The target is an ANTAR domain-containing protein from Methylobacterium.

Target sequence: MARRQDETVTADKIAQVQRLSSALAARVRYAQMVRGPILPAQVDALLAAAMLLQEHGVPWPSLVEQVLHDLAQDLEHPEPSAAAEP

Starting nanobody, numbered sequentially along the chain: QVQLVESGGGSVQAGGSLRLSCAASGNTSSIILVGWFRQAPGKEREGVAALFTRIGIAYYADSVKGRFTVSLDNAKNTVYLQMNSLKPEDTALYYCAALTFEALGRNSRRPRYDYWGQGTQVTVSA

Computed backbone of the complex, before any changes:
């Protein structure tokens, strides 16, 4: 019975999550650019939004992809603890 | 506080497979990323793979794409690194590390992995 919910309402909610995720990614990117802090709540909200989009098979906005990829890019440029002995 | 313990290292011939484990304990809810790193003698430590543990999205270094797979068992708080088609150049001491919310709070531009395991040796003979 509840399964007959309007798919248009669900699509509208997903579009809202896409817009929110872009805004969250933009705030993270801005904080990085100005060397400001990234708050844990901002990252948590971004990850939750990204997960919800992924669960519904909806592609991430490009800024979301960029921000998450850059956070993981420490793989290509690890902290110089081993190479730059203090 | 987070503790990380690697296991699963060993010796294998080229073309073989190994699965490494990174067991996390302590305040694991603070973890954003778990990364696998490796360091061969005389070389710089390099990143191998990383996993956003909350959403299950993985990133890989180009040198291991298609051969290594990272995954998470939430029930055990354990991240795995499945290494297939191993090559002699994969020989290294492998570490897992955790990047936490606290690390982002300290340095948003260049956050650091806060917690590191002690490492597990992987040796691939020709």
């Amino acid at each position: 019975m509840a399964r007959r919910q309007d798919e248009t309402v669900t699509a509208d909610k997903i579009a809202q999550v896409q817009r929110l995720s872009s805004a969250l990614a933009a705030r993270v990117r801005y904080a990085q650019m100005v060397r400001g802090p990234i708050l844990p709540a901002q990252v948590d909200a971004l990850l939750a939004a990204a997960m919800l989009l992924q669960e519904h098979g909806v592609p991430w906005p490009s800024l979301v992809e960029q921000v998450l990829h850059d956070l993981a890019q420490d793989l290509e440029h690890p902290e110089p603890s081993a190479a730059a002995e203090p | 506080q987070v503790q990380l313990v690697e296991s699963g290292g060993g010796s294998v011939q080229a073309g073989g497979s190994l699965r490494l484990s990174c067991a996390a304990s302590g305040n694991t809810s603070s973890i954003i990323l778990v990364g696998w790193f490796r360091q061969a003698p005389g070389k710089e430590r390099e990143g191998v793979a990383a996993l956003f543990t909350r959403i299950g999205i993985a990133y890989y270094a180009d040198s291991v794409k298609g051969r290594f797979t990272v995954s998470l068992d939430n029930a055990k708080n354990t991240v795995y690194l499945q290494m297939n088609s191993l090559k002699p150049e994969d020989t290294a001491l492998y570490y897992c590390a955790a990047l936490t919310f606290e690390a982002l709070g300290r340095n948003s531009r260049r956050p650091r992995y806060d917690y590191w395991g002690q490492g597990t040796q992987v040796t691939v003979s020709a």

All structures and outcomes described here are computed predictions, plausible but untested by experiment.

## Step 1: positions 33, 50 and 110

Relative to the starting binder, mutating leucine 33 to phenylalanine, alanine 50 to valine and arginine 110 to asparagine makes the predicted interaction much weaker. Leu33 originally rests against target Leu71 and Ala72, and Ala50 against target Leu75. Larger side chains may crowd these contacts, but the variant cannot be placed reliably.

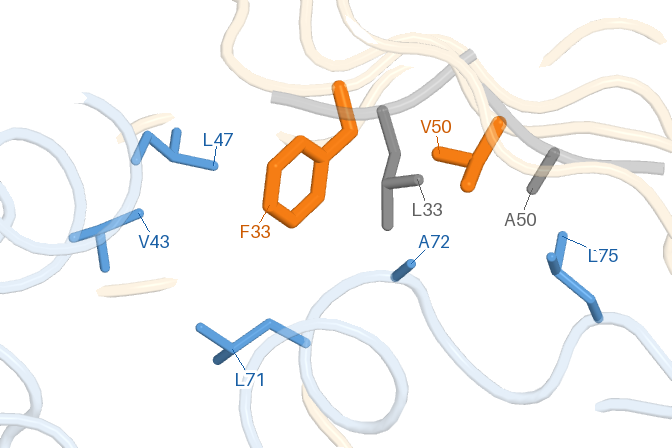
Leucine 33 to phenylalanine and alanine 50 to valine, with old side chains gray, new ones orange and target residues, including Leu71, Ala72 and Leu75, blue. In every panel, a dashed line is a polar contact in that particular model; the description keeps to bonds found in a majority of the models.

## Step 2: positions 55, 101 and 105

With isoleucine 55 to threonine, phenylalanine 101 to tyrosine and glycine 105 to proline, predicted binding suffers. The smaller, polar Thr55 still meets target Leu47 and Met51 but loses Trp60. Tyr101 gains a hydrogen bond to target Asp44 but leaves Val43. The lost hydrophobic contacts may outweigh the gains.

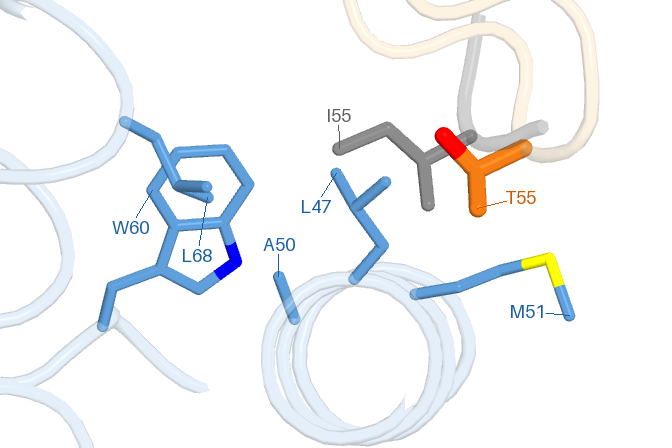
Isoleucine 55 to threonine, near target Leu47, Met51 and Trp60.

## Step 3: positions 104, 108 and 111

Changing leucine 104 to lysine, serine 108 to tyrosine and proline 111 to alanine seems to hurt modelled binding severely. No dependable pose emerges. Leu104 ordinarily lies against target Ile38 and Val43, a nonpolar patch probably ill suited to a charge.

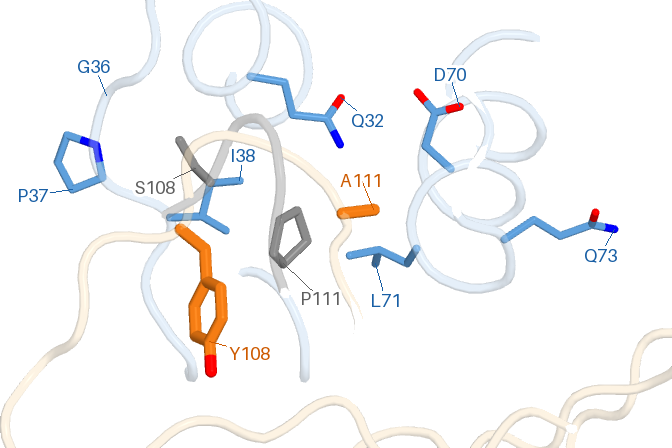
Serine 108 to tyrosine and proline 111 to alanine, near target Gln32, Ile38 and Leu71.

## Step 4: positions 59, 110 and 112

Mutating tyrosine 59 to arginine, arginine 110 to lysine and arginine 112 to glutamine is predicted to reduce affinity sharply compared with the incumbent. Of the original residues, only Tyr59 steadily engages the target, at His69 and Ala72. Losing its ring is a plausible cause, although the variant's placement is uncertain.

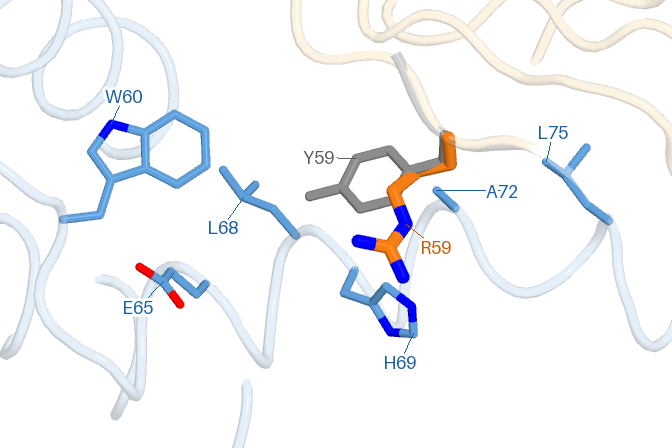
Tyrosine 59 to arginine, overlaid on the incumbent's pose, near target His69 and Ala72.

## Step 5: positions 99 and 112

Relative to the incumbent, leucine 99 to isoleucine with arginine 112 to tryptophan makes the computed interaction weaker. The binder shifts, but neither position holds a stable contact before or after, so the contacts leave the loss unexplained. The starting design remains the incumbent.

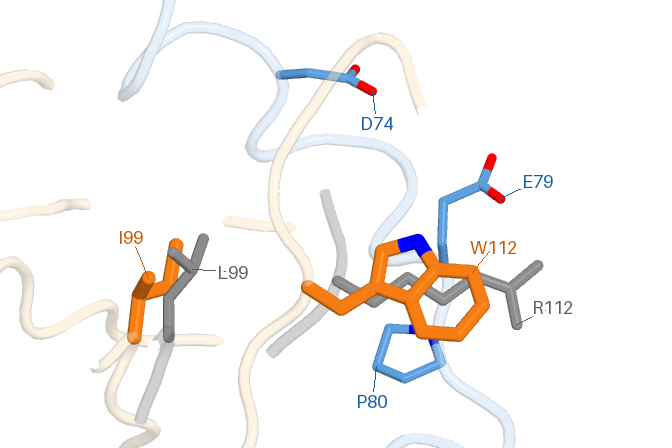
Leucine 99 to isoleucine and arginine 112 to tryptophan, with target Asp74, Glu79 and Pro80.

## Step 6: positions 52 and 105

With phenylalanine 52 to tyrosine and glycine 105 to serine, predicted binding improves, and both mutations are carried forward. Tyr52 gives up target Leu71 but stays against Leu47 and Leu68, adding a hydrogen bond to the Leu68 backbone. Ser105, like the glycine, only grazes target Ile38. The tyrosine hydroxyl is therefore the likelier contributor, though it is not tested alone.

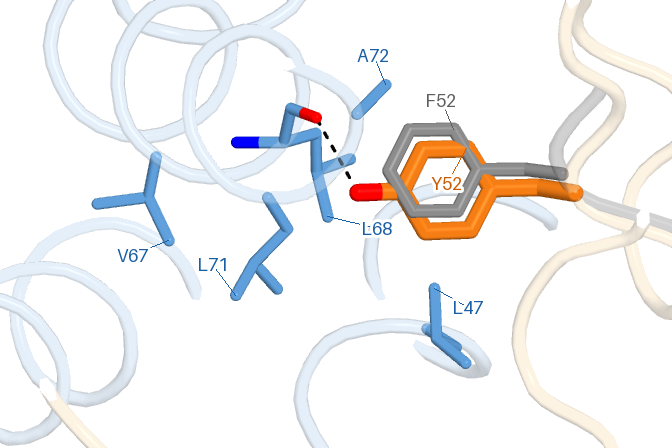
Phenylalanine 52 to tyrosine, near target Leu47, Leu68 and Leu71.

## Step 7: positions 52, 55 and 113

Changing tyrosine 52 to arginine, isoleucine 55 to valine and tyrosine 113 to aspartate appears to hurt predicted binding badly. Without a credible pose, only the old contacts offer clues. Arg52 would bring charge to target Leu47 and Leu68, Val55 would offer less surface to target Met51 and Trp60, and Asp113 might repel target Asp74.

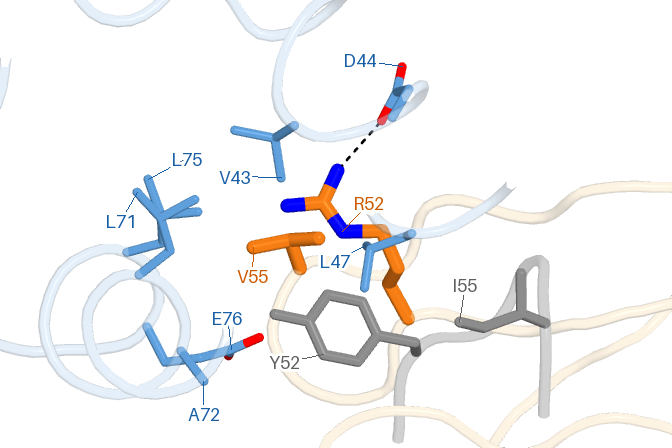
Tyrosine 52 to arginine and isoleucine 55 to valine, with target Leu47, Leu71 and Ala72.

## Step 8: positions 57 and 110

Isoleucine 57 to valine with arginine 110 to glycine is predicted to enhance affinity, and this variant becomes the incumbent. Val57 keeps target Trp60 while releasing Gln54, and removing Arg110 plausibly relieves repulsion from target Arg35.

The binder's CDR3 loop also exchanges contacts. Ser108 lets go of target Gly36 and Ile38, Leu104 forms a backbone hydrogen bond with target Ile38, and Pro111 settles against target Ile38 and Leu71. Glycine's flexibility may permit this, but the two mutations' effects cannot be separated.

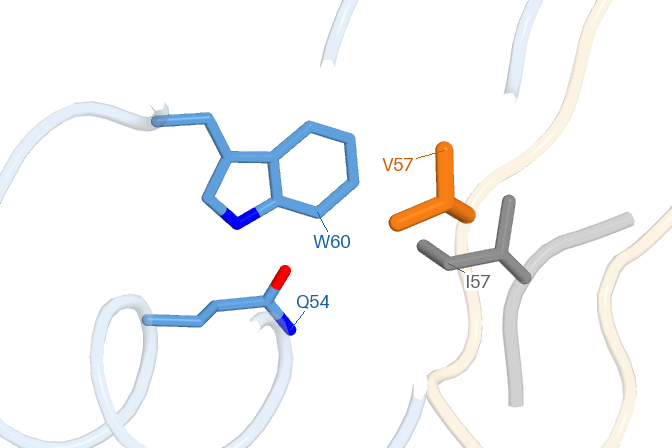
Isoleucine 57 to valine, near target Gln54 and Trp60.

## Step 9: positions 53, 101 and 105

Relative to the incumbent, threonine 53 to proline, phenylalanine 101 to serine and serine 105 to glycine make the modelled interaction stronger, and all three are retained. Position 53 has no lasting contact, Ser101 keeps target Pro40 but loses Asp44, and position 105 still only brushes target Pro37 and Ile38. These contacts do not explain the gain, although proline might stiffen the binder's CDR2 loop.

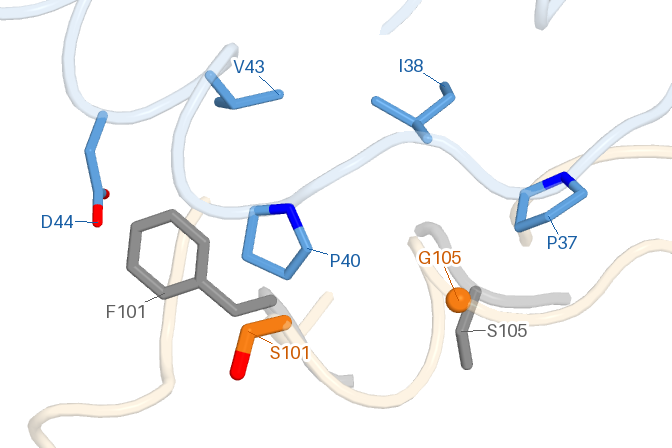
Phenylalanine 101 to serine and serine 105 to glycine, near target Ile38, Pro40 and Asp44.

## Step 10: positions 52 and 113

With tyrosine 52 to methionine and tyrosine 113 to leucine, predicted binding suffers greatly. The tyrosines hydrogen-bond to the target backbone at Leu68 and Ala72, respectively. Neither new side chain can do so, which may be why no reliable pose is found.

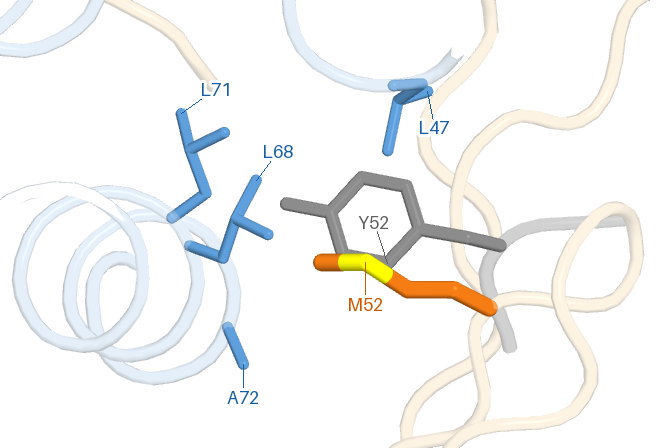
Tyrosine 52 to methionine, near target Leu47, Leu68 and Ala72.

## Step 11: positions 104 and 106

Changing leucine 104 to glutamate and arginine 106 to lysine seems to do considerable harm to computed binding. Both positions disengage from the target. Arg106 is only marginally involved beforehand, whereas Leu104 nestles among target Ile38, Pro40, Val43 and Leu71. The cost of burying a carboxylate there probably dominates.

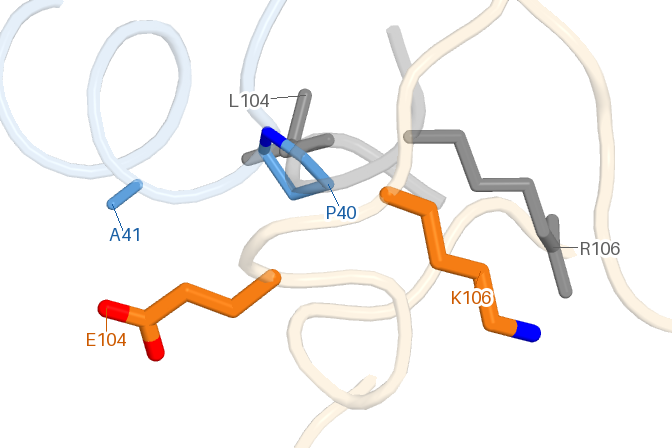
Leucine 104 to glutamate and arginine 106 to lysine, the incumbent overlaid on the new pose, with target Pro40 and Ala41.

## Step 12: positions 52 and 57

Reverting tyrosine 52 to phenylalanine and valine 57 to isoleucine is predicted to reduce affinity markedly. Ile57 still meets target Trp60, but Phe52 lacks the hydrogen bond to target Leu68. As the binder shifts, its Leu104 loses target Leu71 and its Asn107 loses target Pro37. This supports a role for the hydroxyl, again without isolating it.

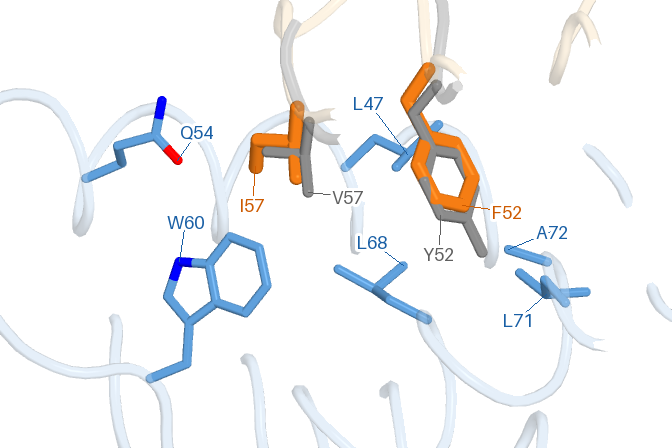
Tyrosine 52 to phenylalanine and valine 57 to isoleucine, near target Leu47, Trp60 and Leu68.

## Step 13: positions 99 and 101

Relative to the incumbent, leucine 99 to proline with serine 101 to aspartate makes the predicted interaction far weaker. Asp101 scarcely reaches target Pro40, binder Leu33 loses target Leu71 and Ala72, and the backbone bond with target Ile38 passes from binder Leu104 to Gly105. Proline may distort the loop, and aspartate may be unfavorable near target Asp44.

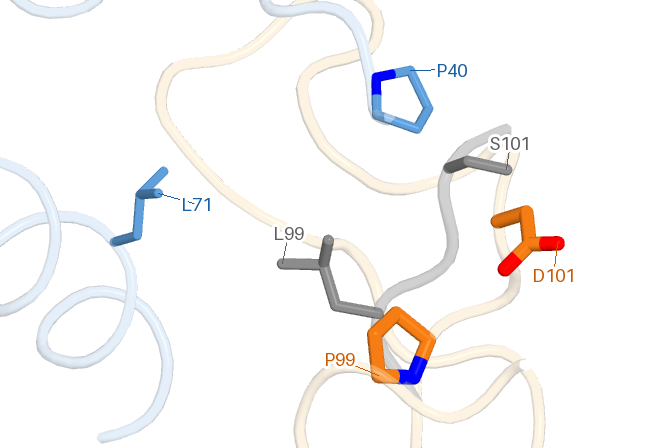
Leucine 99 to proline and serine 101 to aspartate, with target Pro40 and Leu71.

## Step 14: positions 52, 55 and 104

With tyrosine 52 to phenylalanine, isoleucine 55 to proline and leucine 104 to isoleucine, modelled binding suffers heavily, and the pose is unresolved. The mutations remove the hydroxyl that bonds to target Leu68, constrain a backbone that bonds to target Gln54, and reshape the side chain beside target Ile38. Any could be responsible.

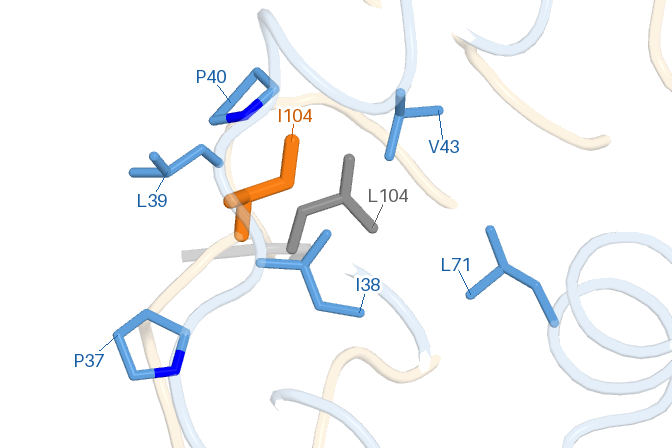
Leucine 104 to isoleucine, overlaid on the incumbent's pose, near target Ile38, Pro40 and Val43.

## Step 15: positions 59 and 104

Changing tyrosine 59 to lysine and leucine 104 to isoleucine appears to hurt predicted binding severely, leaving no trustworthy pose. Lysine lacks the flat ring that covers target His69 and Ala72, while isoleucine, branched nearer the backbone, may fit poorly beside target Ile38.

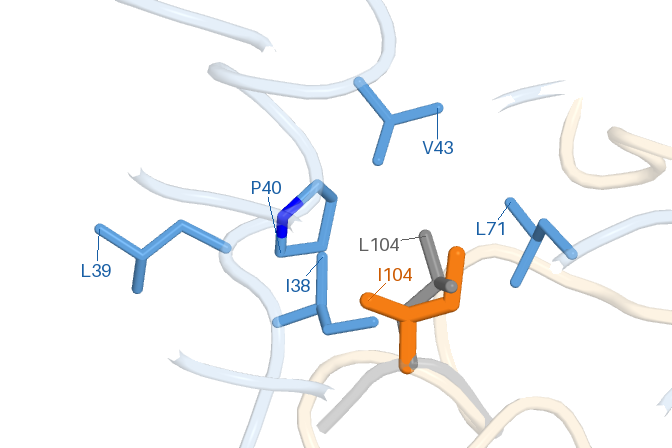
Leucine 104 to isoleucine, superimposed on the incumbent's pose, with target Ile38, Val43 and Leu71.

## Step 16: positions 52 and 109

Compared with the incumbent, tyrosine 52 to methionine with arginine 109 to lysine is predicted to reduce affinity greatly. Position 109 merely skims target Arg35 in either form. Met52 still touches target Leu68 but forfeits the hydrogen bond and the contacts with target Leu47 and Ala72, making it the likelier cause.

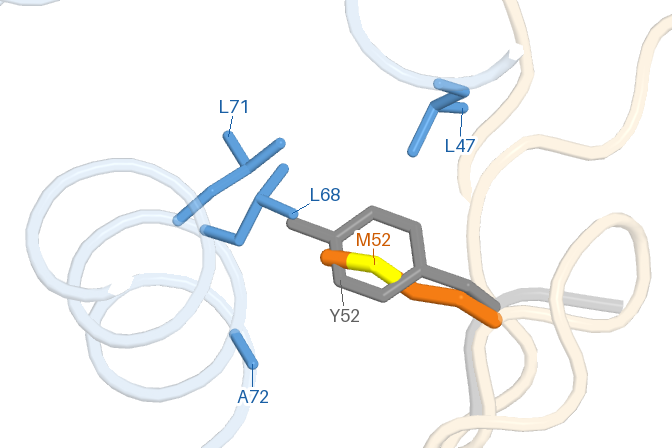
Tyrosine 52 to methionine, with target Leu47, Leu68, Leu71 and Ala72.

## The resulting design

The best design is that of step 9, predicted to bind far better than the starting nanobody, through a confidently modelled interface. It differs from the start by Tyr52, Pro53, Val57, Ser101 and Gly110.

Final sequence: QVQLVESGGGSVQAGGSLRLSCAASGNTSSIILVGWFRQAPGKEREGVAALYPRIGVAYYADSVKGRFTVSLDNAKNTVYLQMNSLKPEDTALYYCAALTSEALGRNSRGPRYDYWGQGTQVTVSA

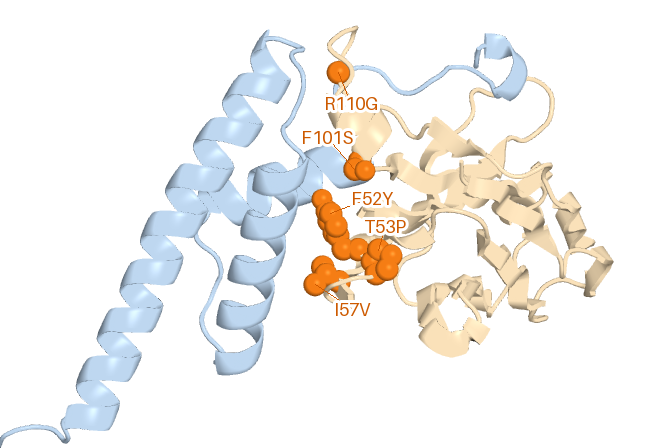
The final complex, with the target pale blue, the binder pale orange and side chains that differ from the start as orange spheres.

Because every step combines mutations, preferences at single positions remain inferences. The predictions favor a largely hydrophobic interface secured by hydrogen bonds to the target backbone. The strongest cases are tyrosine at binder position 52, offering both ring and hydroxyl to target Leu68, and leucine at 104, filling the patch formed by target Ile38, Pro40, Val43 and Leu71.

Around these, the favored binder places aliphatic Ile55 and Val57 against target Trp60, aromatic Tyr59 against target His69 and Ala72, and small residues at 101 and 110. It also keeps Leu33 and Pro111 on target Leu71, Tyr113 bonded to the backbone of target Ala72, and Arg54 in a salt bridge with target Asp44. The predictions disfavor variants that put charge at binder positions 52, 59, 101 or 104, add bulk at 33 and 50, or introduce proline at 55 or 99, and they suggest keeping positive charge at 110 away from target Arg35.